Mutations in a minibinder against a Paenibacillus UPF0102 protein

A tryptophan stands out on a helix of the target, the UPF0102 protein SAMN04487969_101395 from Paenibacillus. The helix continues through a leucine and several alanines, flanked by charged residues, and a 70-residue minibinder covers it with a sheet while a binder loop reaches a neighboring target loop. All structures and binding outcomes here are computed predictions, not measurements.

Target sequence: MTNRKQDQPDLPSSKRADKRKWTGKLGEAAAEAYLLDAGYSIVERNWRCRSGELDLIVCGEDKLVFVEVRTRRSGGRFGTAAESVDWRKQKQVAETAQVYLKLTRQLERSIRFDVIAITLEHDDAIRELKHIIAAF

Starting binder sequence: QRVRWEYSTQTLPLAEARRIIRAKRLRPYLEATNFVRLRLYRSPDGRTRAILLRRGNRATLYTENRVDDQ

In silico complex, binder last:
Amino acid sequence: MTNRKQDQPDLPSSKRADKRKWTGKLGEAAAEAYLLDAGYSIVERNWRCRSGELDLIVCGEDKLVFVEVRTRRSGGRFGTAAESVDWRKQKQVAETAQVYLKLTRQLERSIRFDVIAITLEHDDAIRELKHIIAAF
Amino acid sequence: QRVRWEYSTQTLPLAEARRIIRAKRLRPYLEATNFVRLRLYRSPDGRTRAILLRRGNRATLYTENRVDDQ
Repeated sequence: MTNRKQDQPDLPSSKRADKRKWTGKLGEAAAEAYLLDAGYSIVERNWRCRSGELDLIVCGEDKLVFVEVRTRRSGGRFGTAAESVDWRKQKQVAETAQVYLKLTRQLERSIRFDVIAITLEHDDAIRELKHIIAAF
Repeated sequence: QRVRWEYSTQTLPLAEARRIIRAKRLRPYLEATNFVRLRLYRSPDGRTRAILLRRGNRATLYTENRVDDQ
């Protein structure tokens, strides 16, 4: 009569969560490729702490840049990529960045927060990529 | 008896990335050349996908696959 949960066979797999995961990873890979071509170096990917997650941390011209990656699929309406990050997300990212800087002893480092907004076609082609420097 | 998803991101020599792609029988389905250079792969059964970012003789390889699809 003991019940070990967690490997219960009735817990469903989410096909929708899997699709969103691929879309996000493809967007992050595209952002990384763009930043490398633009001369940045990658410092961290998907860095996490209790305050949140930082999508990409890159270095360029002795500046540490925290990059939020926003990825959407084109659903027949062009120009719907979200370029702005709402205030709550901005605060979360900034708080998480401060934790990162403290843990890595870089609190006096010059920093910047960027957004890369990506629109994917249904077949995974990149329809649009925008790099918004100093987005918040 | 659950479907599980394995995923990895690795930065490694390009030759090793190519070996992994070949070992997993991945075939390219898209080469993005606007804005960025990425090569996208999938297996014939659709259970594995990969993204290859190359820079010189090094590469970052992301893979994602389904295991135990029952």

Each trial mutates the parent sequence, meaning the best binder so far, and is compared with it.

The first trial puts tryptophan in place of Ile51, which sits on the binder's third strand against target Trp22, Leu26 and Ala29. The predicted effect is strongly negative. No reliable pose emerges, probably because the indole is too large for this enclosed position.

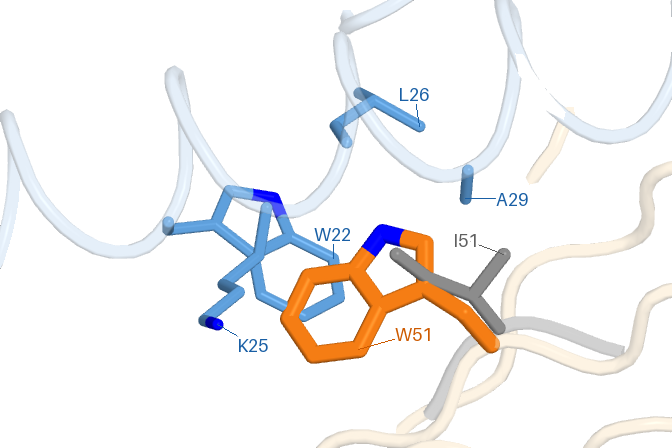
Tryptophan (orange) in place of Ile51 (gray), overlaid on the parent pose, with target Trp22, Lys25, Leu26 and Ala29 (blue). Each close-up shows one of several predicted models, with close polar atoms joined by dashes; the text follows the consensus of the predictions, so the two can differ.

On the second strand, Leu40 touches target Leu26 and Asp124. With histidine in its place, the design is predicted to bind worse. The binder shifts and His40 keeps only Leu26, suggesting that a polar ring suits this spot less well.

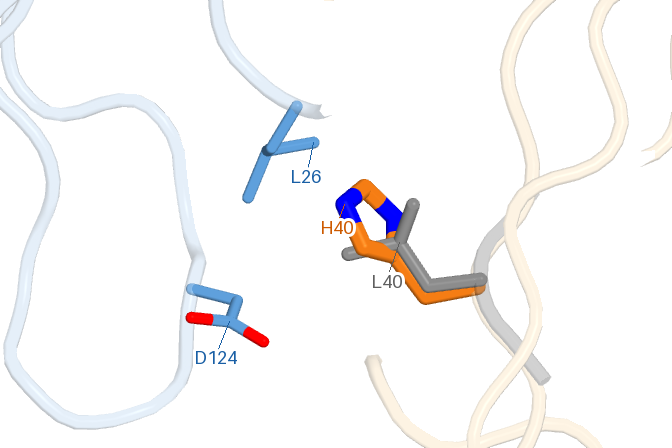
Histidine in place of Leu40, with target Leu26 and Asp124.

Alanine in place of Arg22 alters a residue on the binder's first helix that has no lasting target contact. The mutation is predicted to be neutral and is not kept. Alanine makes no steady contact either, and binder Arg55 loses its hydrogen bond to the target Leu36 backbone at no apparent cost.

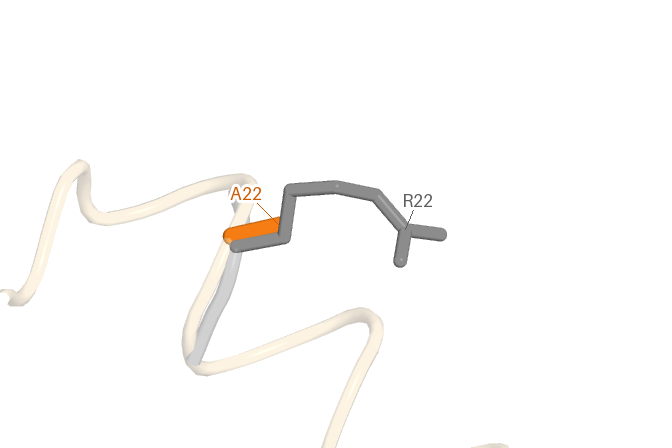
Alanine in place of Arg22, with no target residue close enough to show.

The next trial combines serine in place of Thr60 with leucine in place of Tyr62, both on the fourth strand. Thr60 grazes target Glu32 and Arg45, while Tyr62 rests on target Trp22 and Lys25. The pair is predicted to bind much more tightly and becomes the parent sequence. Ser60 just reaches Arg45, and Leu62 keeps only Lys25. Leucine may fit the helix more comfortably, but this trial alone cannot separate the mutations.

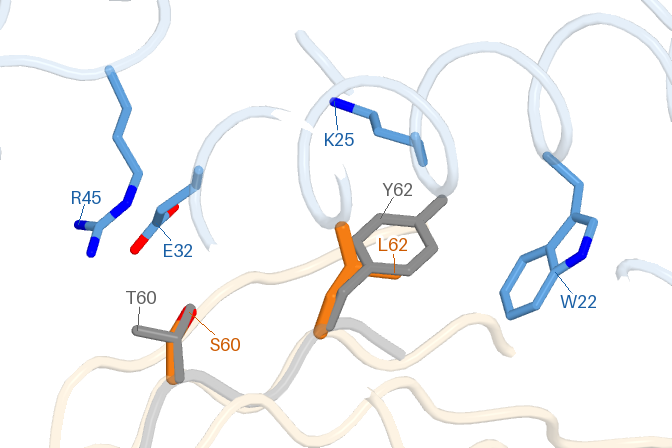
Leucine in place of Tyr62 and serine in place of Thr60, with target Trp22, Lys25, Glu32 and Arg45.

Isoleucine in place of Leu40 revisits the contact with target Leu26 and Asp124. It is predicted to be strongly deleterious. The binder moves, Ile40 touches only Leu26, and binder Tyr29 loses its hydrogen bond to Asp124. Since histidine also displaces the binder, leucine's particular shape seems to matter.

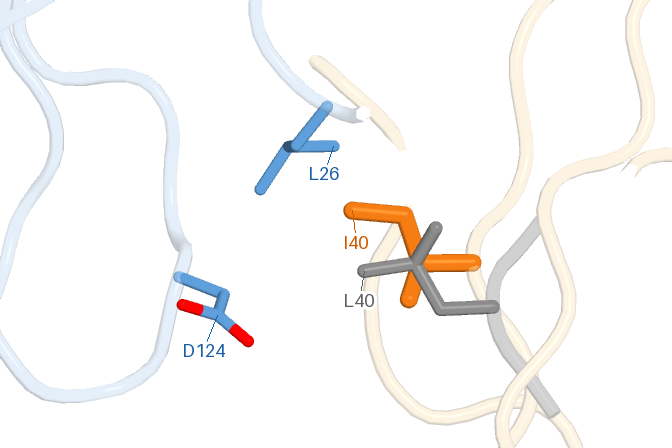
Isoleucine in place of Leu40, with target Leu26 and Asp124.

Phenylalanine in place of Leu38 comes together with alanine in place of Arg49. Leu38, on the second strand, covers target Ala29 and Ala30, and Arg49, on the third, lies against target Trp22. This variant is predicted to bind far worse. Phe38 meets target Leu26, Ala30 and Ile126, and Ala49 still touches Trp22. Either the added bulk or the missing arginine could be responsible.

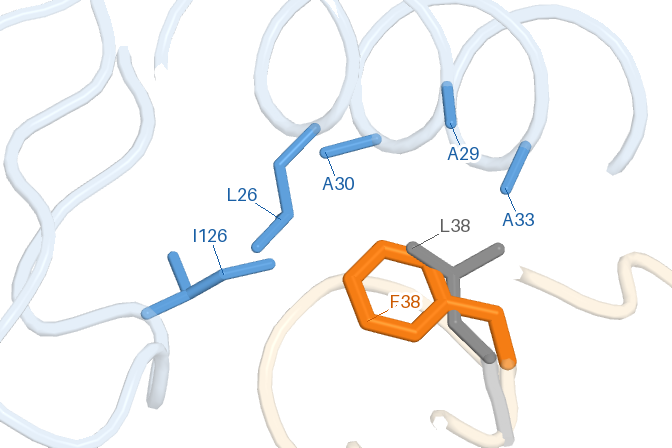
Phenylalanine in place of Leu38, with target Leu26, Ala29, Ala30, Ala33 and Ile126.

On the third strand, isoleucine in place of Arg49 and tyrosine in place of Arg55 change the residues touching target Trp22 and Leu36, respectively. Together they are predicted to be very harmful. Both contacts persist, but the pose changes, parting binder Tyr7 from target Lys25 and binder Leu40 from target Asp124. Removing positive charge near acidic target residues may contribute.

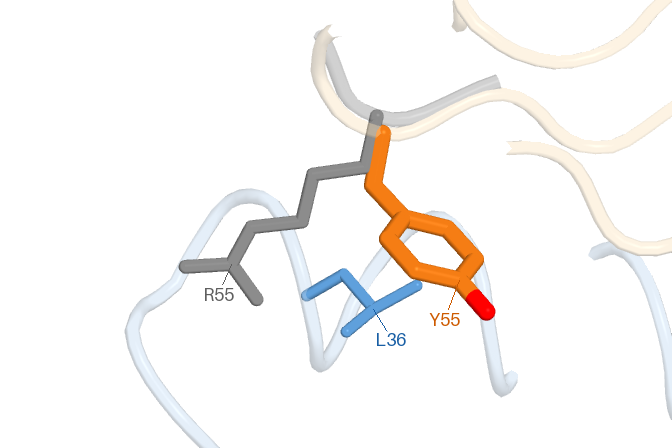
Tyrosine in place of Arg55, with target Leu36 and the parent binder overlaid on the new pose.

Tyr7, on the binder's first strand, leans on target Lys21 and Lys25. With proline in its place, the design is predicted to bind much more weakly. Proline has no persistent target contact and, lacking a backbone NH, may also distort the strand.

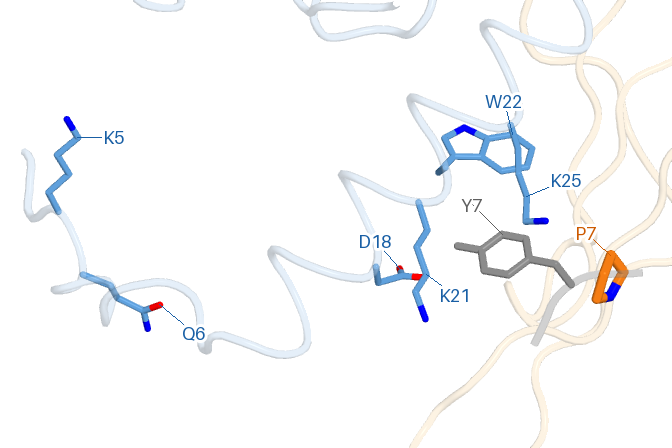
Proline in place of Tyr7, with target residues including Lys21, Trp22 and Lys25.

Isoleucine in place of Arg49 is now tried alone, beside target Trp22. The predicted effect is strongly negative, and the binder finds no dependable placement. A short, branched side chain apparently cannot supply arginine's reach or charge.

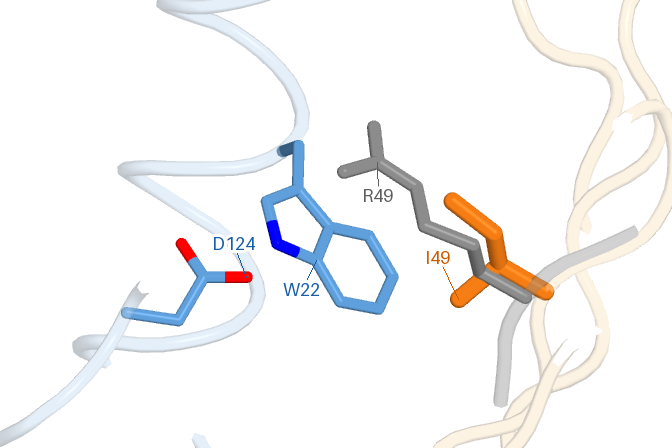
Isoleucine in place of Arg49, overlaid on the parent pose, with target Trp22 and Asp124.

Isoleucine in place of Glu64 changes a fourth-strand residue that also touches target Trp22. The variant is predicted to bind far worse. Its pose is uncertain, but the result suggests that the tryptophan's surroundings call for more than hydrophobic contact.

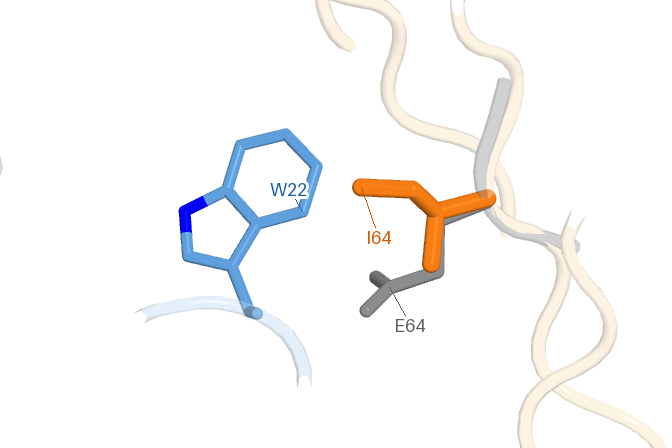
Isoleucine in place of Glu64, overlaid on the parent pose, with target Trp22.

Proline in place of Arg49 again alters the contact with target Trp22. It is predicted to be highly deleterious, leaving no convincing complex. Disruption of the strand may add to the loss of arginine's side chain.

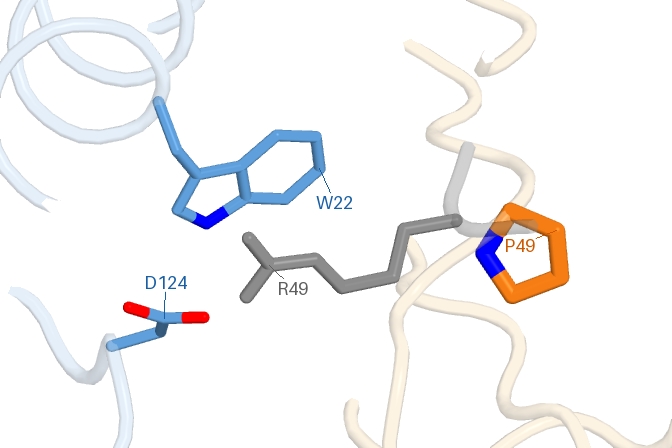
Proline in place of Arg49, overlaid on the parent pose, with target Trp22 and Asp124.

In the binder's loop, Tyr29 forms a hydrogen bond with target Asp124. Isoleucine in its place is predicted to be very harmful. No trustworthy pose results, plausibly because isoleucine has no hydroxyl to offer the carboxylate.

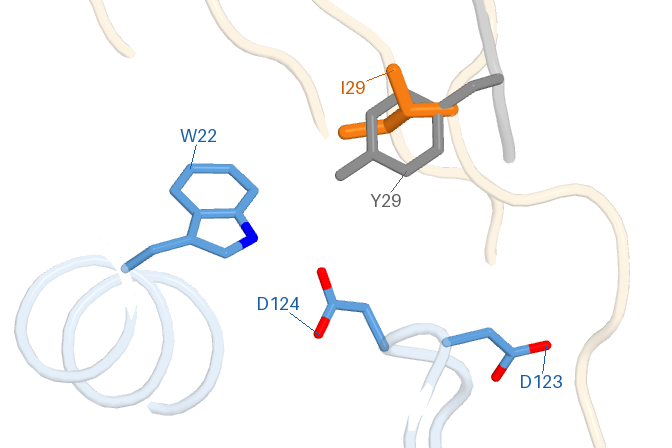
Isoleucine in place of Tyr29, with target Trp22, Asp123 and Asp124.

Phenylalanine in place of Leu30 changes the adjacent loop residue, which touches target Ala125. The design is predicted to bind much more weakly. Its placement is unresolved, so crowding of the target loop by the ring is only a possible explanation.

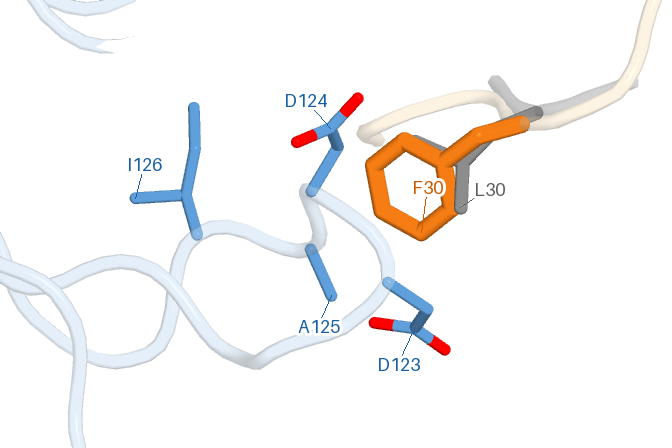
Phenylalanine in place of Leu30, with target Asp123, Asp124, Ala125 and Ile126.

Another trial puts glutamine in place of both Leu53 and Glu64. Leu53, on the third strand, contacts target Glu32, Ala33 and Leu36, and Glu64 contacts target Trp22. The predicted effect is strongly negative, with no well-defined pose. The cause could be lost hydrophobic packing, lost charge or both.

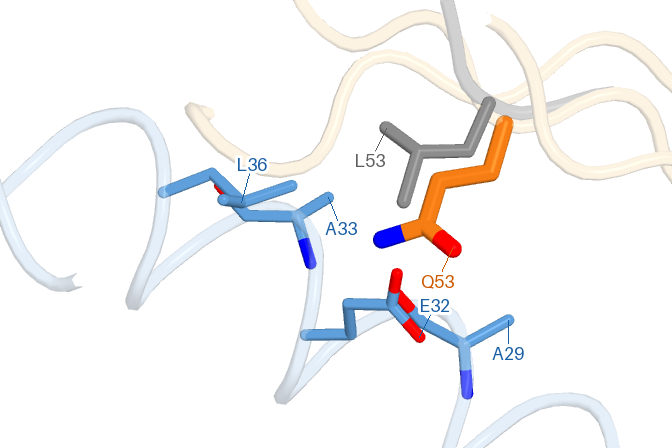
Glutamine in place of Leu53, overlaid on the parent pose, with target Ala29, Glu32, Ala33 and Leu36.

Threonine in place of Ser60 restores the starting residue where serine only brushes target Arg45. This is predicted to be beneficial and is carried into the parent sequence. Thr60 hydrogen-bonds to Arg45, binder Tyr7 bonds to the target Lys21 backbone, and binder Trp5 moves from target Asp18 to Arg20. Threonine's preference for strands may steady the sheet. The earlier paired gain can now be credited to Leu62.

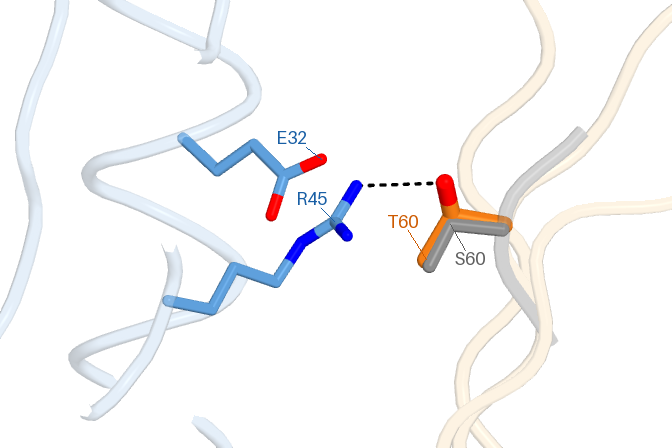
Threonine in place of Ser60, with target Glu32 and Arg45.

Tryptophan in place of Arg2 is paired with phenylalanine in place of Leu38. Arg2, near the binder's N-terminus, has no regular target partner, while Leu38 touches target Ala30. The combination is predicted to bind far worse. Trp2 finds no partner either, Phe38 again meets target Leu26, Ala30 and Ile126, and the new Trp5 and Tyr7 contacts disappear. Phenylalanine is the likelier cause, although it is not tested alone.

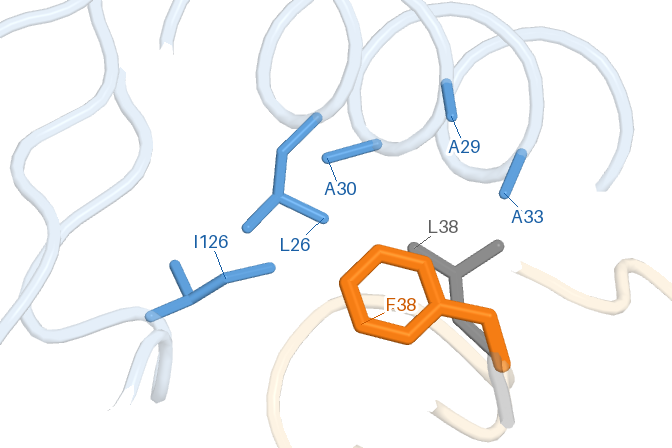
Phenylalanine in place of Leu38, with target Leu26, Ala29, Ala30, Ala33 and Ile126.

Binder Tyr7 now hydrogen-bonds to the backbone of target Lys21 and Trp22 and lies against Lys21 and Lys25. Tryptophan in its place is predicted to be strongly deleterious. It touches target Trp22 and Lys25 without those bonds, and binder Glu64 loses a salt bridge to target Arg20. As with proline, the missing phenol may explain the result.

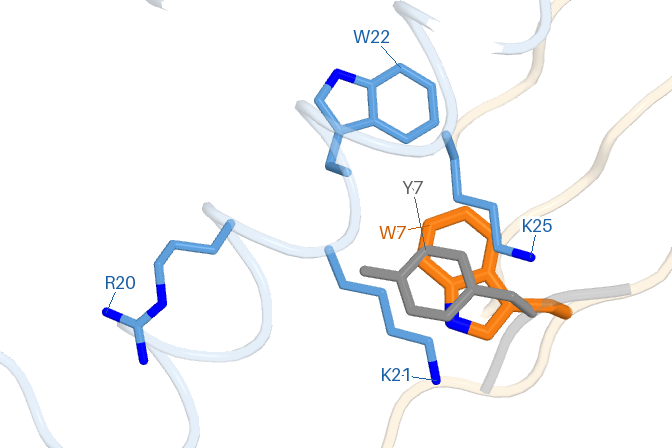
Tryptophan in place of Tyr7, with target Arg20, Lys21, Trp22 and Lys25.

Lysine in place of Asn34 changes a binder loop residue with no sustained target contact. The mutation is predicted to be helpful and is kept. Lys34 rests against target Ile126, probably through its long aliphatic stem, and binder Tyr29 adds packing against target Asp124.

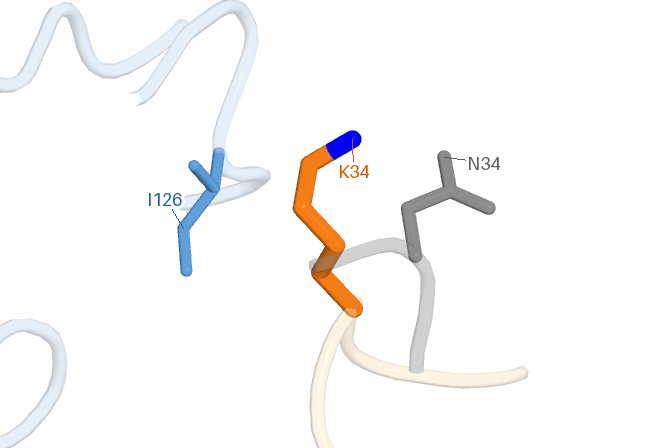
Lysine in place of Asn34, with target Ile126.

This variant is the best overall. It carries lysine in place of Asn34 and leucine in place of Tyr62, has a confidently modelled interface, and is predicted to bind far better than the starting design.

Final binder sequence: QRVRWEYSTQTLPLAEARRIIRAKRLRPYLEATKFVRLRLYRSPDGRTRAILLRRGNRATLLTENRVDDQ

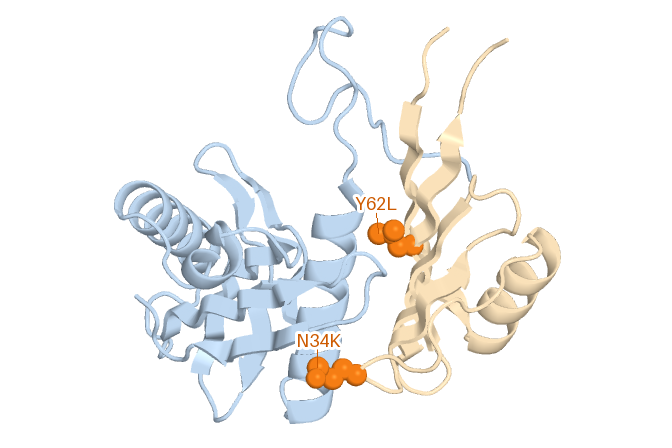
The final complex, with the target pale blue, the binder pale orange and side chains that differ from the start as orange spheres.

The predictions favor a binder that lays aliphatic side chains along the target helix from Trp22 to Ala33, here Leu38, Leu40, Ile51, Leu53 and Leu62. The evidence for Leu38 and Leu53 comes only from contacts and paired mutations. Around target Trp22 they favor polar groups: binder Tyr7 bonds to the target backbone, while binder Arg49 and Glu64 touch the tryptophan and, in the final model, form salt bridges with target Asp124 and Arg20, respectively. Binder Tyr29, Leu30 and Lys34 suit the target loop from Asp124 to Ile126, and threonine is preferred to serine at binder position 60. The predictions argue against extra bulk at binder positions 30 and 51, a different shape at 40, proline in the contacting strands, loss of the tyrosines at 7 and 29, and hydrophobic replacements for the charged residues at 49 and 64.